Engineer: The target is a DUF3782 domain-containing protein from a Candidatus Lokiarchaeota archaeon.

Target sequence: MKLGFEEAKRERDALKAYLATTSTRSGFNLEKLVLNVLKNELIQENIDRSKISQINLIDKEGDVYFKNYSTDIDVLFQDGKTILMEIKATADNRDIYDLLRKAKLYELQMGVKPDKLILACLEINRTNFKQAIKQDVNLIAGQIT

Starting binder: MKTIAEVLEKAAEEYRESAENFEEKYGSGGSEFEIFLRFLSIILEKLAEELEELEKVKEKREEKEES

In silico complex, binder last:
């Protein structure tokens, strides 16, 4: 539908305008905003948005964390391939290891080994950046300090 | 006809351009809005790259199996 393209463009422009009015004092949920942006881009092209979602996991048996520990993965992409992405404002080694643990939990519960792990952050220091490379975690960083 | 990777790459371009236009109009200075737009662009671009890389691995497997 051609109306969907124009509506999607307006929604993207409205998001940009909304973000332009938010300041450092504005409390916005970074990971939810990124997730919604990704979903909206798929909708604009009539691609099933369910291919991108947030997923909740429970470590019922304590295989990775401890019994009944509840966690989530900010962004799950599924389209014959599985990508897990976590989003942080500032990331460090704890976030790298946590993503690896979430990936293990996901594999145990879903029976699918993720194809890619991505840690997206606004900021990470150089030592932790090098650690992500060593752990085969695909890193997106706005700034490396 | 567009792949998901192509959709995300196009969107990344648009967010980057929006950040550049914002900087030209209002001046840069580490505006959180401009920084966030650039961050979104990088995320979209990286995801597109990873999807393209995964497609290349799939194509290699299929060629090997067909030979």
């Amino acid at each position: 539908m051609k109306l969907g393209f124009e509506e999607a463009k307006r929604e993207r422009d409205a998001l940009k305008a909304y973000l332009a009015t938010t300041s450092t004092r504005s409390g916005f949920n970074l990971e939810k905003l990124v997730l919604n942006v990704l979903k909206n881009e798929l909708i604009q092209e009539n691609i099933d948005r369910s291919k991108i979602s947030q997923i909740n996991l429970i470590d019922k048996e304590g295989d990775v964390y401890f019994k009944n520990y509840s966690t989530d993965i900010d962004v799950l992409f599924q389209d014959g391939k599985t990508i897990l992405m976590e989003i942080k404002a500032t990331a460090d080694n704890r976030d790298i290891y946590d993503l690896l643990r979430k990936a293990k939990l996901y594999e145990l519960q879903m029976g699918v080994k993720p194809d890619k792990l991505i840690l997206a952050c606004l900021e990470i220091n150089r030592t932790n950046f090098k650690q992500a490379i060593k752990q085969d975690v695909n890193l997106i960083a706005g700034q490396i300090t | 006809m567009k792949t998901i990777a192509e959709v995300l790459e196009k969107a990344a371009e648009e967010y980057r351009e929006s950040a550049e236009n914002f900087e030209e109009k209002y001046g840069s200075g580490g505006s959180e809005f401009e920084i966030f737009l650039r961050f979104l662009s990088i995320i979209l671009e990286k995801l597109a790259e990873e999807l393209e890389e995964l497609e290349k691995v799939k194509e290699k497997r299929e060629e090997k199996e067909e030979s």

All structures and binding changes here come from a model's predictions, not from measurements.

In the first trial, what happens when the binder takes Phe36 to Lys and Phe39 to Gly?

Analyst: Predicted binding is greatly reduced. Both rings sit on the binder's second helix, Phe36 against the target's Phe28, Leu30 and Leu33, and Phe39 against its Leu30, Ile87, Ala120, Cys121 and Leu122. The variant has no reliable placement, plausibly because so much hydrophobic contact is removed.

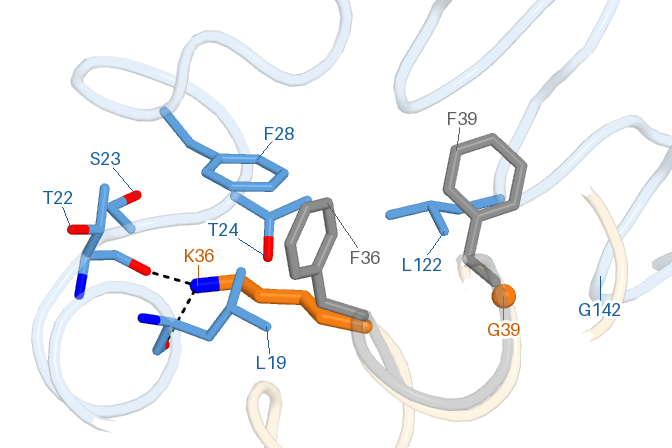
Phe36 to Lys and Phe39 to Gly, with old side chains in gray, new ones in orange and target residues, including Phe28 and Leu122, in blue. Here and below, any dashes link polar atoms that lie close in one sampled model; the text follows the consensus of the predictions, so the two can differ.

Engineer: What about Phe39 to Leu alone?

Analyst: It comes out behind the starting design in the prediction. Leucine is still hydrophobic but may fill less of the space between the target's Leu30 and Leu122. Its contacts are too uncertain to confirm that.

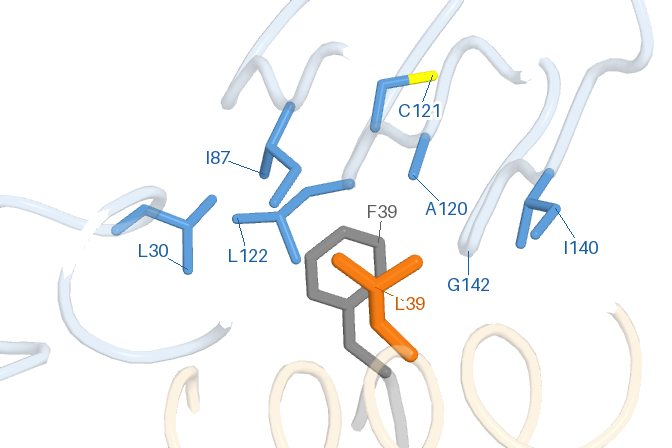
Phe39 to Leu near target Leu30, Ile87 and Leu122.

Engineer: And Leu8 to Glu with Phe36 to Gly?

Analyst: Predicted binding drops sharply. Leu8, on the first helix, only grazes the target's Leu38 and Glu41, so losing the Phe36 ring seems the likelier cause. The mutations come together, though, and yield no dependable pose.

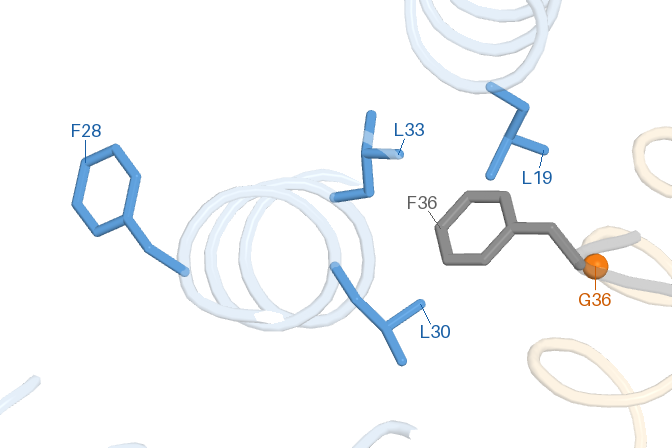
Phe36 to Gly near target Phe28, Leu30 and Leu33.

Engineer: How does Leu54 to Pro fare?

Analyst: Predicted binding is about unchanged. Leu54, late in the second helix, lies against the target's Lys81, Ile83, Asp115 and Lys116. Proline keeps no steady contact, the binder shifts, and its Glu53 and Glu55 lose their salt bridges. New contacts elsewhere may compensate. The starting design remains the current lead.

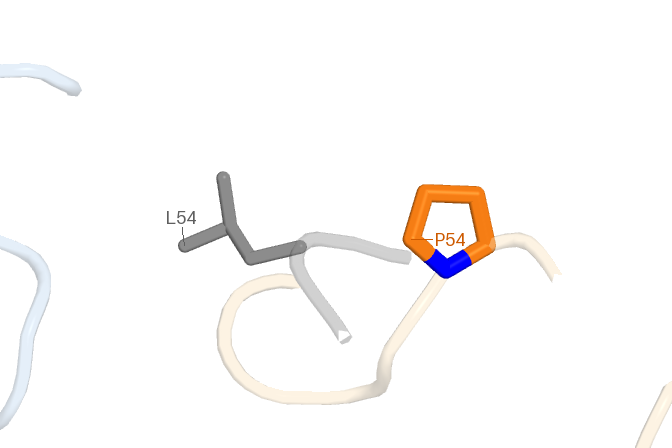
Leu54 to Pro, with the old binder laid onto the new pose.

Engineer: What do Ile4 to Arg and Glu32 to Tyr do?

Analyst: They reduce predicted binding. Arg4 forms a salt bridge with the target's Asp79 but gives up isoleucine's packing on Leu42 and Phe77. Tyr32 reaches the target's Thr24 and Leu122, where glutamate only brushed Ser23. The binder shifts and its Lys2 loses a salt bridge, so the losses apparently outweigh the gains.

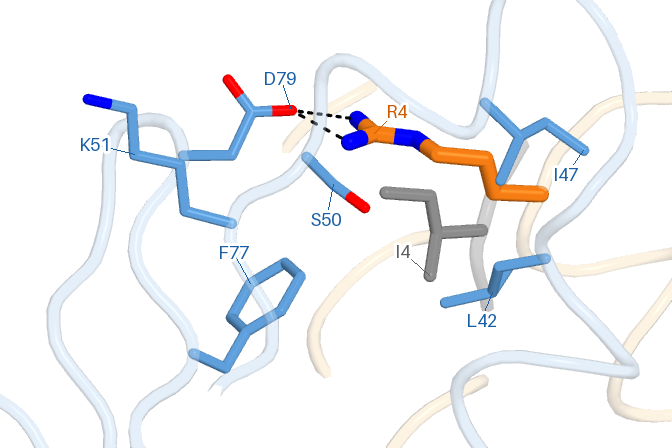
Ile4 to Arg near target Leu42, Ile47, Phe77 and Asp79.

Engineer: And Ile42 to Ser with Leu44 to Tyr?

Analyst: That pair falls behind in the prediction, with no trustworthy pose. On the second helix, Ile42 originally covers the target's Ile140, and Leu44 its Leu38. A small polar group and a bulky ring may suit those hydrophobic partners poorly.

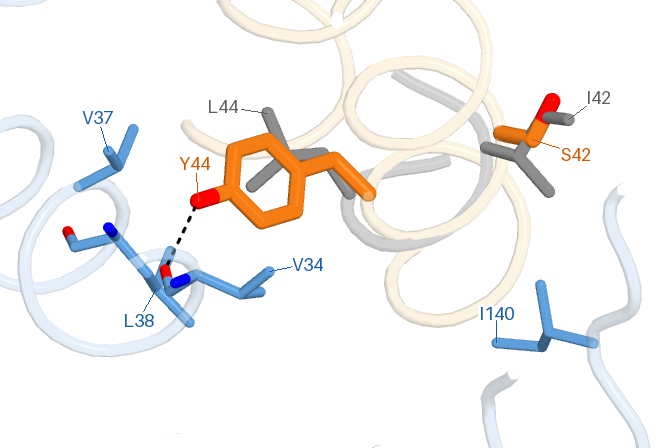
Ile42 to Ser and Leu44 to Tyr near target Leu38 and Ile140.

Engineer: What comes of Glu53 to Gln?

Analyst: Predicted binding stays much the same, and the mutation is not kept. The salt bridge to the target's Lys116 becomes a glancing contact, suggesting that this charge pair contributes little.

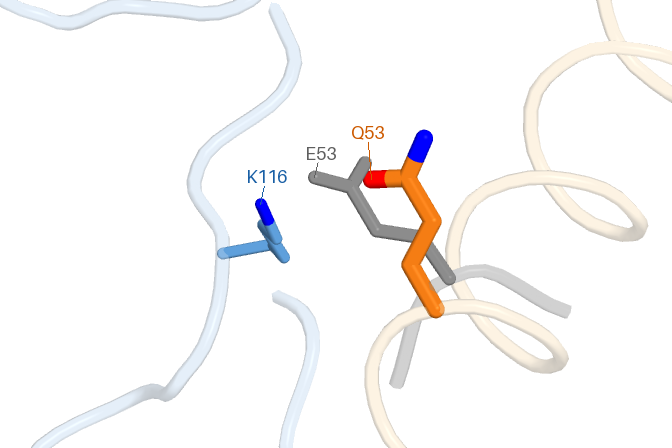
Glu53 to Gln near target Lys116.

Engineer: How about Ile42 to Arg?

Analyst: It comes out ahead in the prediction and becomes the current lead. Arginine still rests on the target's Ile140 and adds a hydrogen bond to the backbone of Ala141, while the binder's Lys46 gains contact with target Asn138. A long carbon stem with a polar tip seems well suited to this strand.

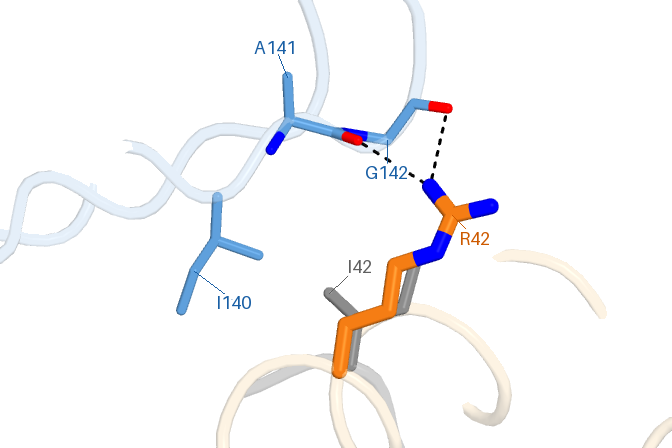
Ile42 to Arg near target Ile140, Ala141 and Gly142.

Engineer: On that design, what does Lys46 to Glu do?

Analyst: Predicted binding is much reduced. Glutamate keeps lysine's contact with the target's Ile140 but loses Asn138, while the binder's Tyr15 gains a hydrogen bond to target Glu41. Shorter reach or reversed charge may matter, but these contacts hardly explain so large a drop.

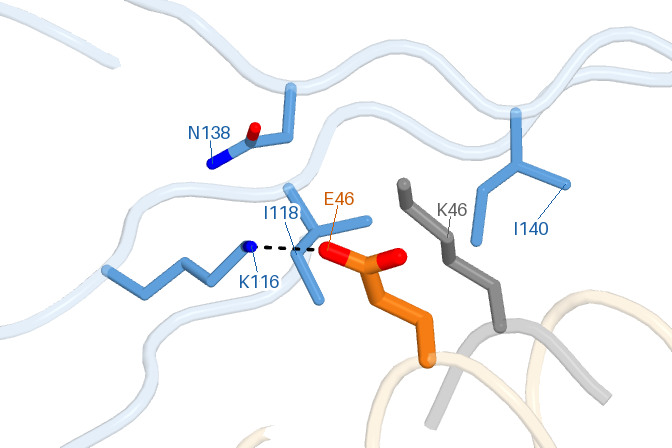
Lys46 to Glu near target Lys116, Asn138 and Ile140.

Engineer: And Ile4 to Thr with Asn21 to Arg?

Analyst: The prediction is about level, so neither is carried forward. Thr4 trades packing on the target's Ile47, Phe77 and Asp79 for hydrogen bonds to Lys51 and Asp79. Position 21, also on the first helix, goes from no stable contact to faint ones. The pose shifts, with gains and losses that may cancel.

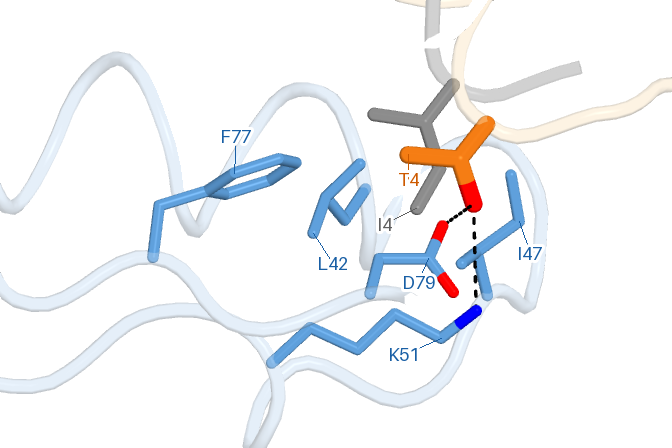
Ile4 to Thr near target Ile47, Lys51 and Asp79.

Engineer: What happens with Tyr15 to Val and Glu53 to Tyr?

Analyst: The variant lands far behind in the prediction. Val15 loses the first helix's contact with the target's Val37, and Tyr53 leans on target Lys116 without the salt bridge. Since Gln53 lost that bridge harmlessly, shortening Tyr15 is the stronger suspect, though it is not isolated.

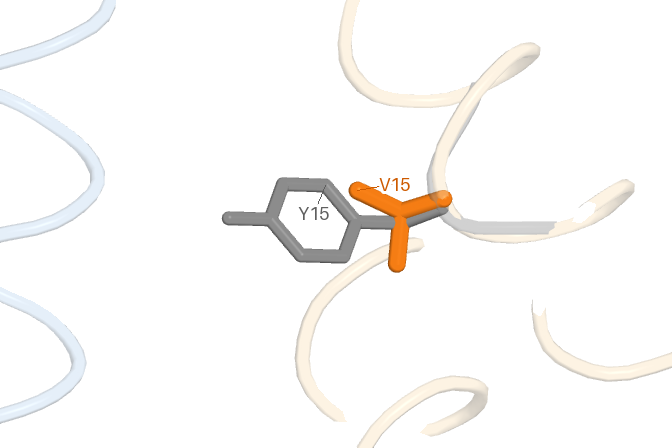
Tyr15 to Val, with the old binder laid onto the new pose.

Engineer: What about Phe39 to Leu with Leu44 to His?

Analyst: Predicted binding is improved, making this the current lead. His44 keeps leucine's contact with the target's Leu38 and adds packing and a hydrogen bond with Glu41. Leu39 leaves the target's Leu30 and Ile87, retains Ala120, Cys121 and Leu122, and picks up Ile140. The binder's Ile35 also settles against target Leu122, Gly142 and Gln143. Leu39 alone was unfavorable earlier, so its effect may depend on His44 or Arg42, or His44 may outweigh its cost.

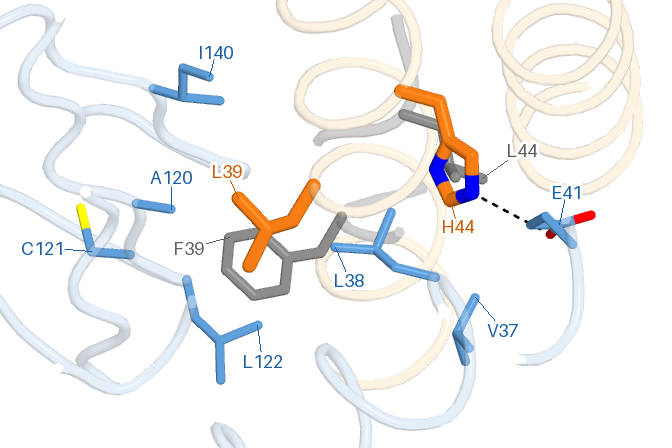
Phe39 to Leu and Leu44 to His near target Leu38, Glu41, Leu122 and Ile140.

Engineer: How do Tyr15 to Asp and Glu53 to Arg fare?

Analyst: Predicted binding falls steeply. Asp15 exchanges packing on the target's Val37 for salt bridges with Arg12 and Lys16. Arg53 replaces a salt bridge to the target's Lys81 with a positive charge near both Lys81 and Lys116. Lost packing and repulsion could each contribute.

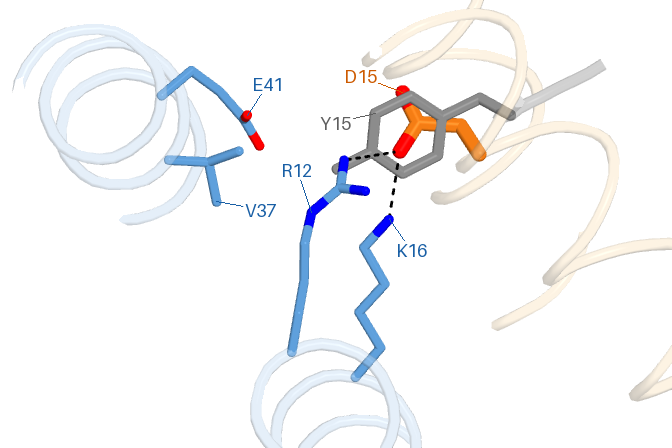
Tyr15 to Asp near target Arg12, Lys16 and Val37.

Engineer: And Ile4 to Thr with Phe36 to Leu?

Analyst: This pair comes out ahead in the prediction and joins the current lead. Thr4 hydrogen-bonds to the target's Lys51, where isoleucine lay against Ile47 and Lys51. Leu36 keeps the target's Leu33 and Leu122 and swaps Leu30 for Leu19, so the patch stays covered. Thr4 brought no gain when paired with Arg21, which hints at Leu36, but neither mutation is tested alone.

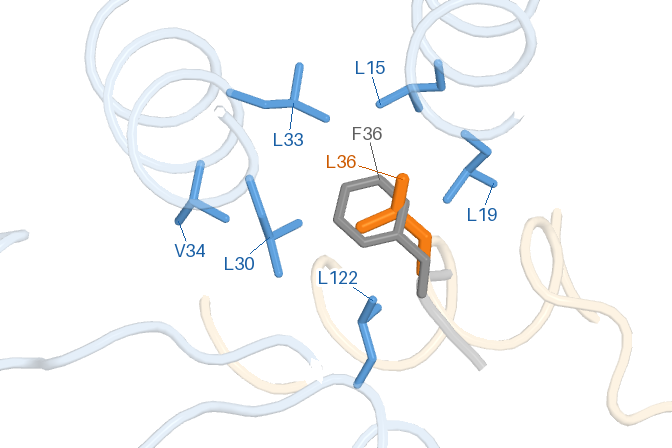
Phe36 to Leu near target Leu19, Leu33 and Leu122.

Engineer: What do Phe22 to Tyr and Phe33 to Leu do?

Analyst: They leave predicted binding essentially unchanged and are not kept. Position 22 loses a marginal contact with the target's Lys16. Phe33 rests on target Lys16 and Leu19, whereas Leu33 only skims Lys16 and Ala20, so close packing there appears dispensable.

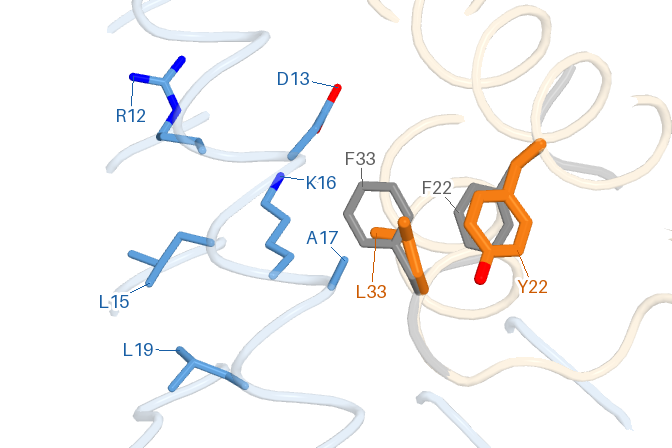
Phe22 to Tyr and Phe33 to Leu near target Lys16 and Leu19.

Engineer: How about Val7 to Asp with Glu50 to Tyr?

Analyst: Predicted binding is severely reduced, and the binder cannot be placed with confidence. Val7 sits against the target's Glu41, Glu45 and Ile47, where aspartate would probably be repelled. Glu50 forms salt bridges with the target's Lys81 and Lys116, which tyrosine cannot replace. Either change could be responsible.

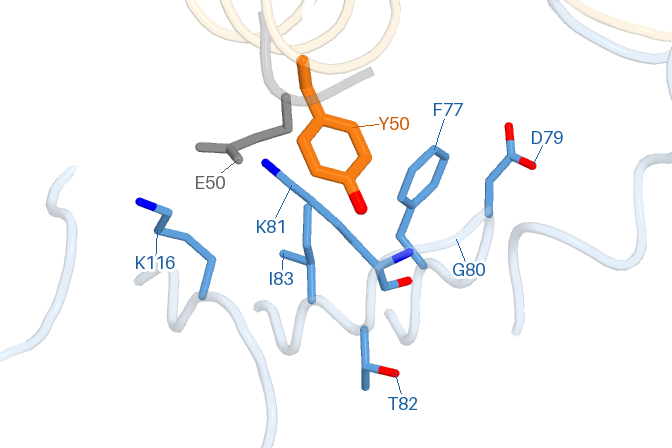
Glu50 to Tyr near target Lys81, Ile83 and Lys116, with the variant laid onto the earlier pose.

Engineer: And Ile35 to Ser with Leu47 to Met?

Analyst: The prediction puts it far behind, without a reliable pose. Serine probably sacrifices Ile35's packing around the target's Leu122. Leu47 nestles among the target's Leu38, Phe77, Ile83 and Met85, where the longer, more flexible methionine may fit less well. Their effects cannot be separated.

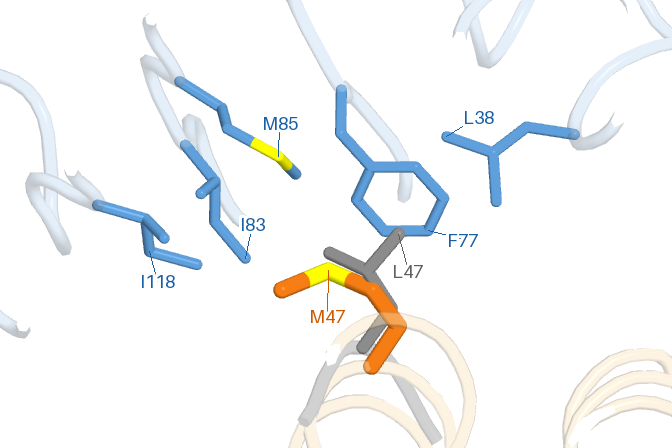
Leu47 to Met near target Leu38, Phe77, Ile83 and Met85, with the variant laid onto the earlier pose.

Engineer: What comes of Glu14 to Arg?

Analyst: Predicted binding holds about steady, and the current lead stands. Glu14 has no lasting contact in this design, while arginine forms a salt bridge with the target's Glu41. The binder's His44 loses its hold on that same glutamate, so one interaction seems to replace another.

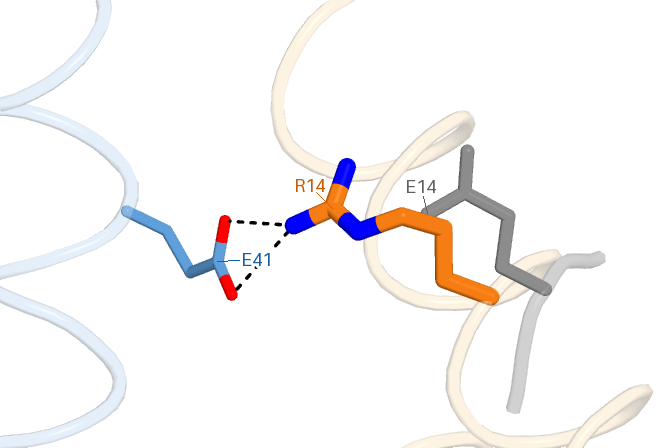
Glu14 to Arg near target Glu41.

Engineer: And Val7 to Phe?

Analyst: It comes out far behind in the prediction. The ring keeps the target's Glu45 but leaves Glu41 and Ile47 for Gly4, Phe5 and Gln44. The binder's Lys2 salt bridge and its Thr4 and His44 hydrogen bonds disappear, suggesting that the extra bulk disturbs how the helices sit.

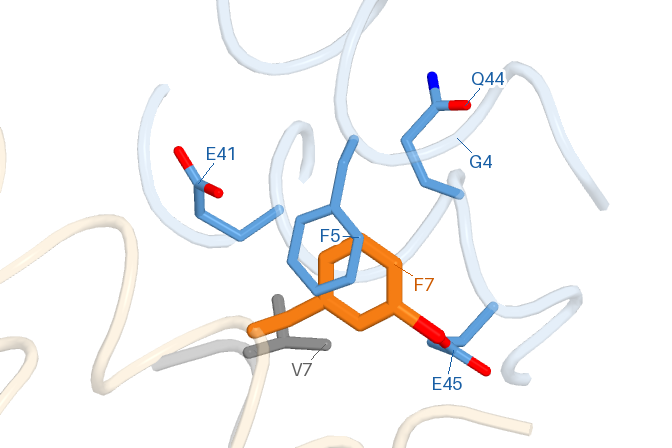
Val7 to Phe near target Phe5, Glu41 and Glu45, with the old binder laid onto the new pose.

Engineer: Which design is best overall?

Analyst: The one carrying Ile4 to Thr, Phe36 to Leu, Phe39 to Leu, Ile42 to Arg and Leu44 to His. Its predicted binding is greatly improved over the start, and its interface is confidently modelled.

Final binder: MKTTAEVLEKAAEEYRESAENFEEKYGSGGSEFEILLRLLSRIHEKLAEELEELEKVKEKREEKEES

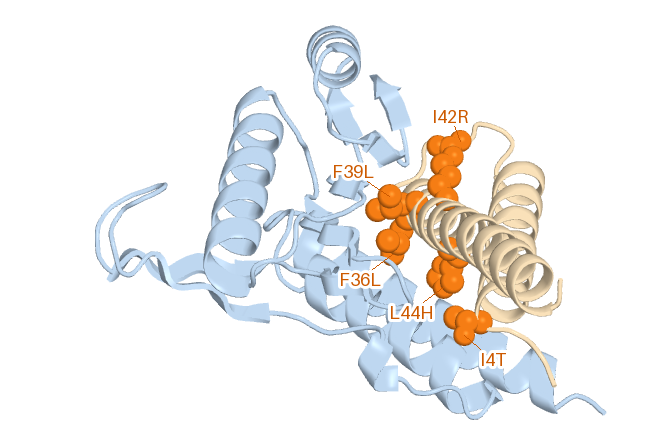
The final complex, with the target in pale blue, the binder in pale orange and side chains that differ from the start as orange spheres.

Engineer: So what does this target want from a binder?

Analyst: The predictions favor a hydrophobic face on the second helix, where Ile35, Leu36, Leu39, Ile43 and Leu47 cover the target's helices and strands. Leucine can serve at 36 and 39, though at 39 only alongside other changes.

Around that face, they favor side chains that both pack and make polar contacts: Arg42 at the target's Ile140 and nearby backbone, His44 at its Leu38 and Glu41, and probably Glu50 between its Lys81 and Lys116. Lysine is strongly preferred to glutamate at binder position 46. On the first helix, they favor a compact Val7 and probably the reach of Tyr15.

They argue against bulk at position 7 and, on the evidence of paired mutations, against glycine, serine or charge in the hydrophobic face. Extra salt bridges alone are not a dependable route to better predicted binding, especially when they displace packing or an existing hydrogen bond.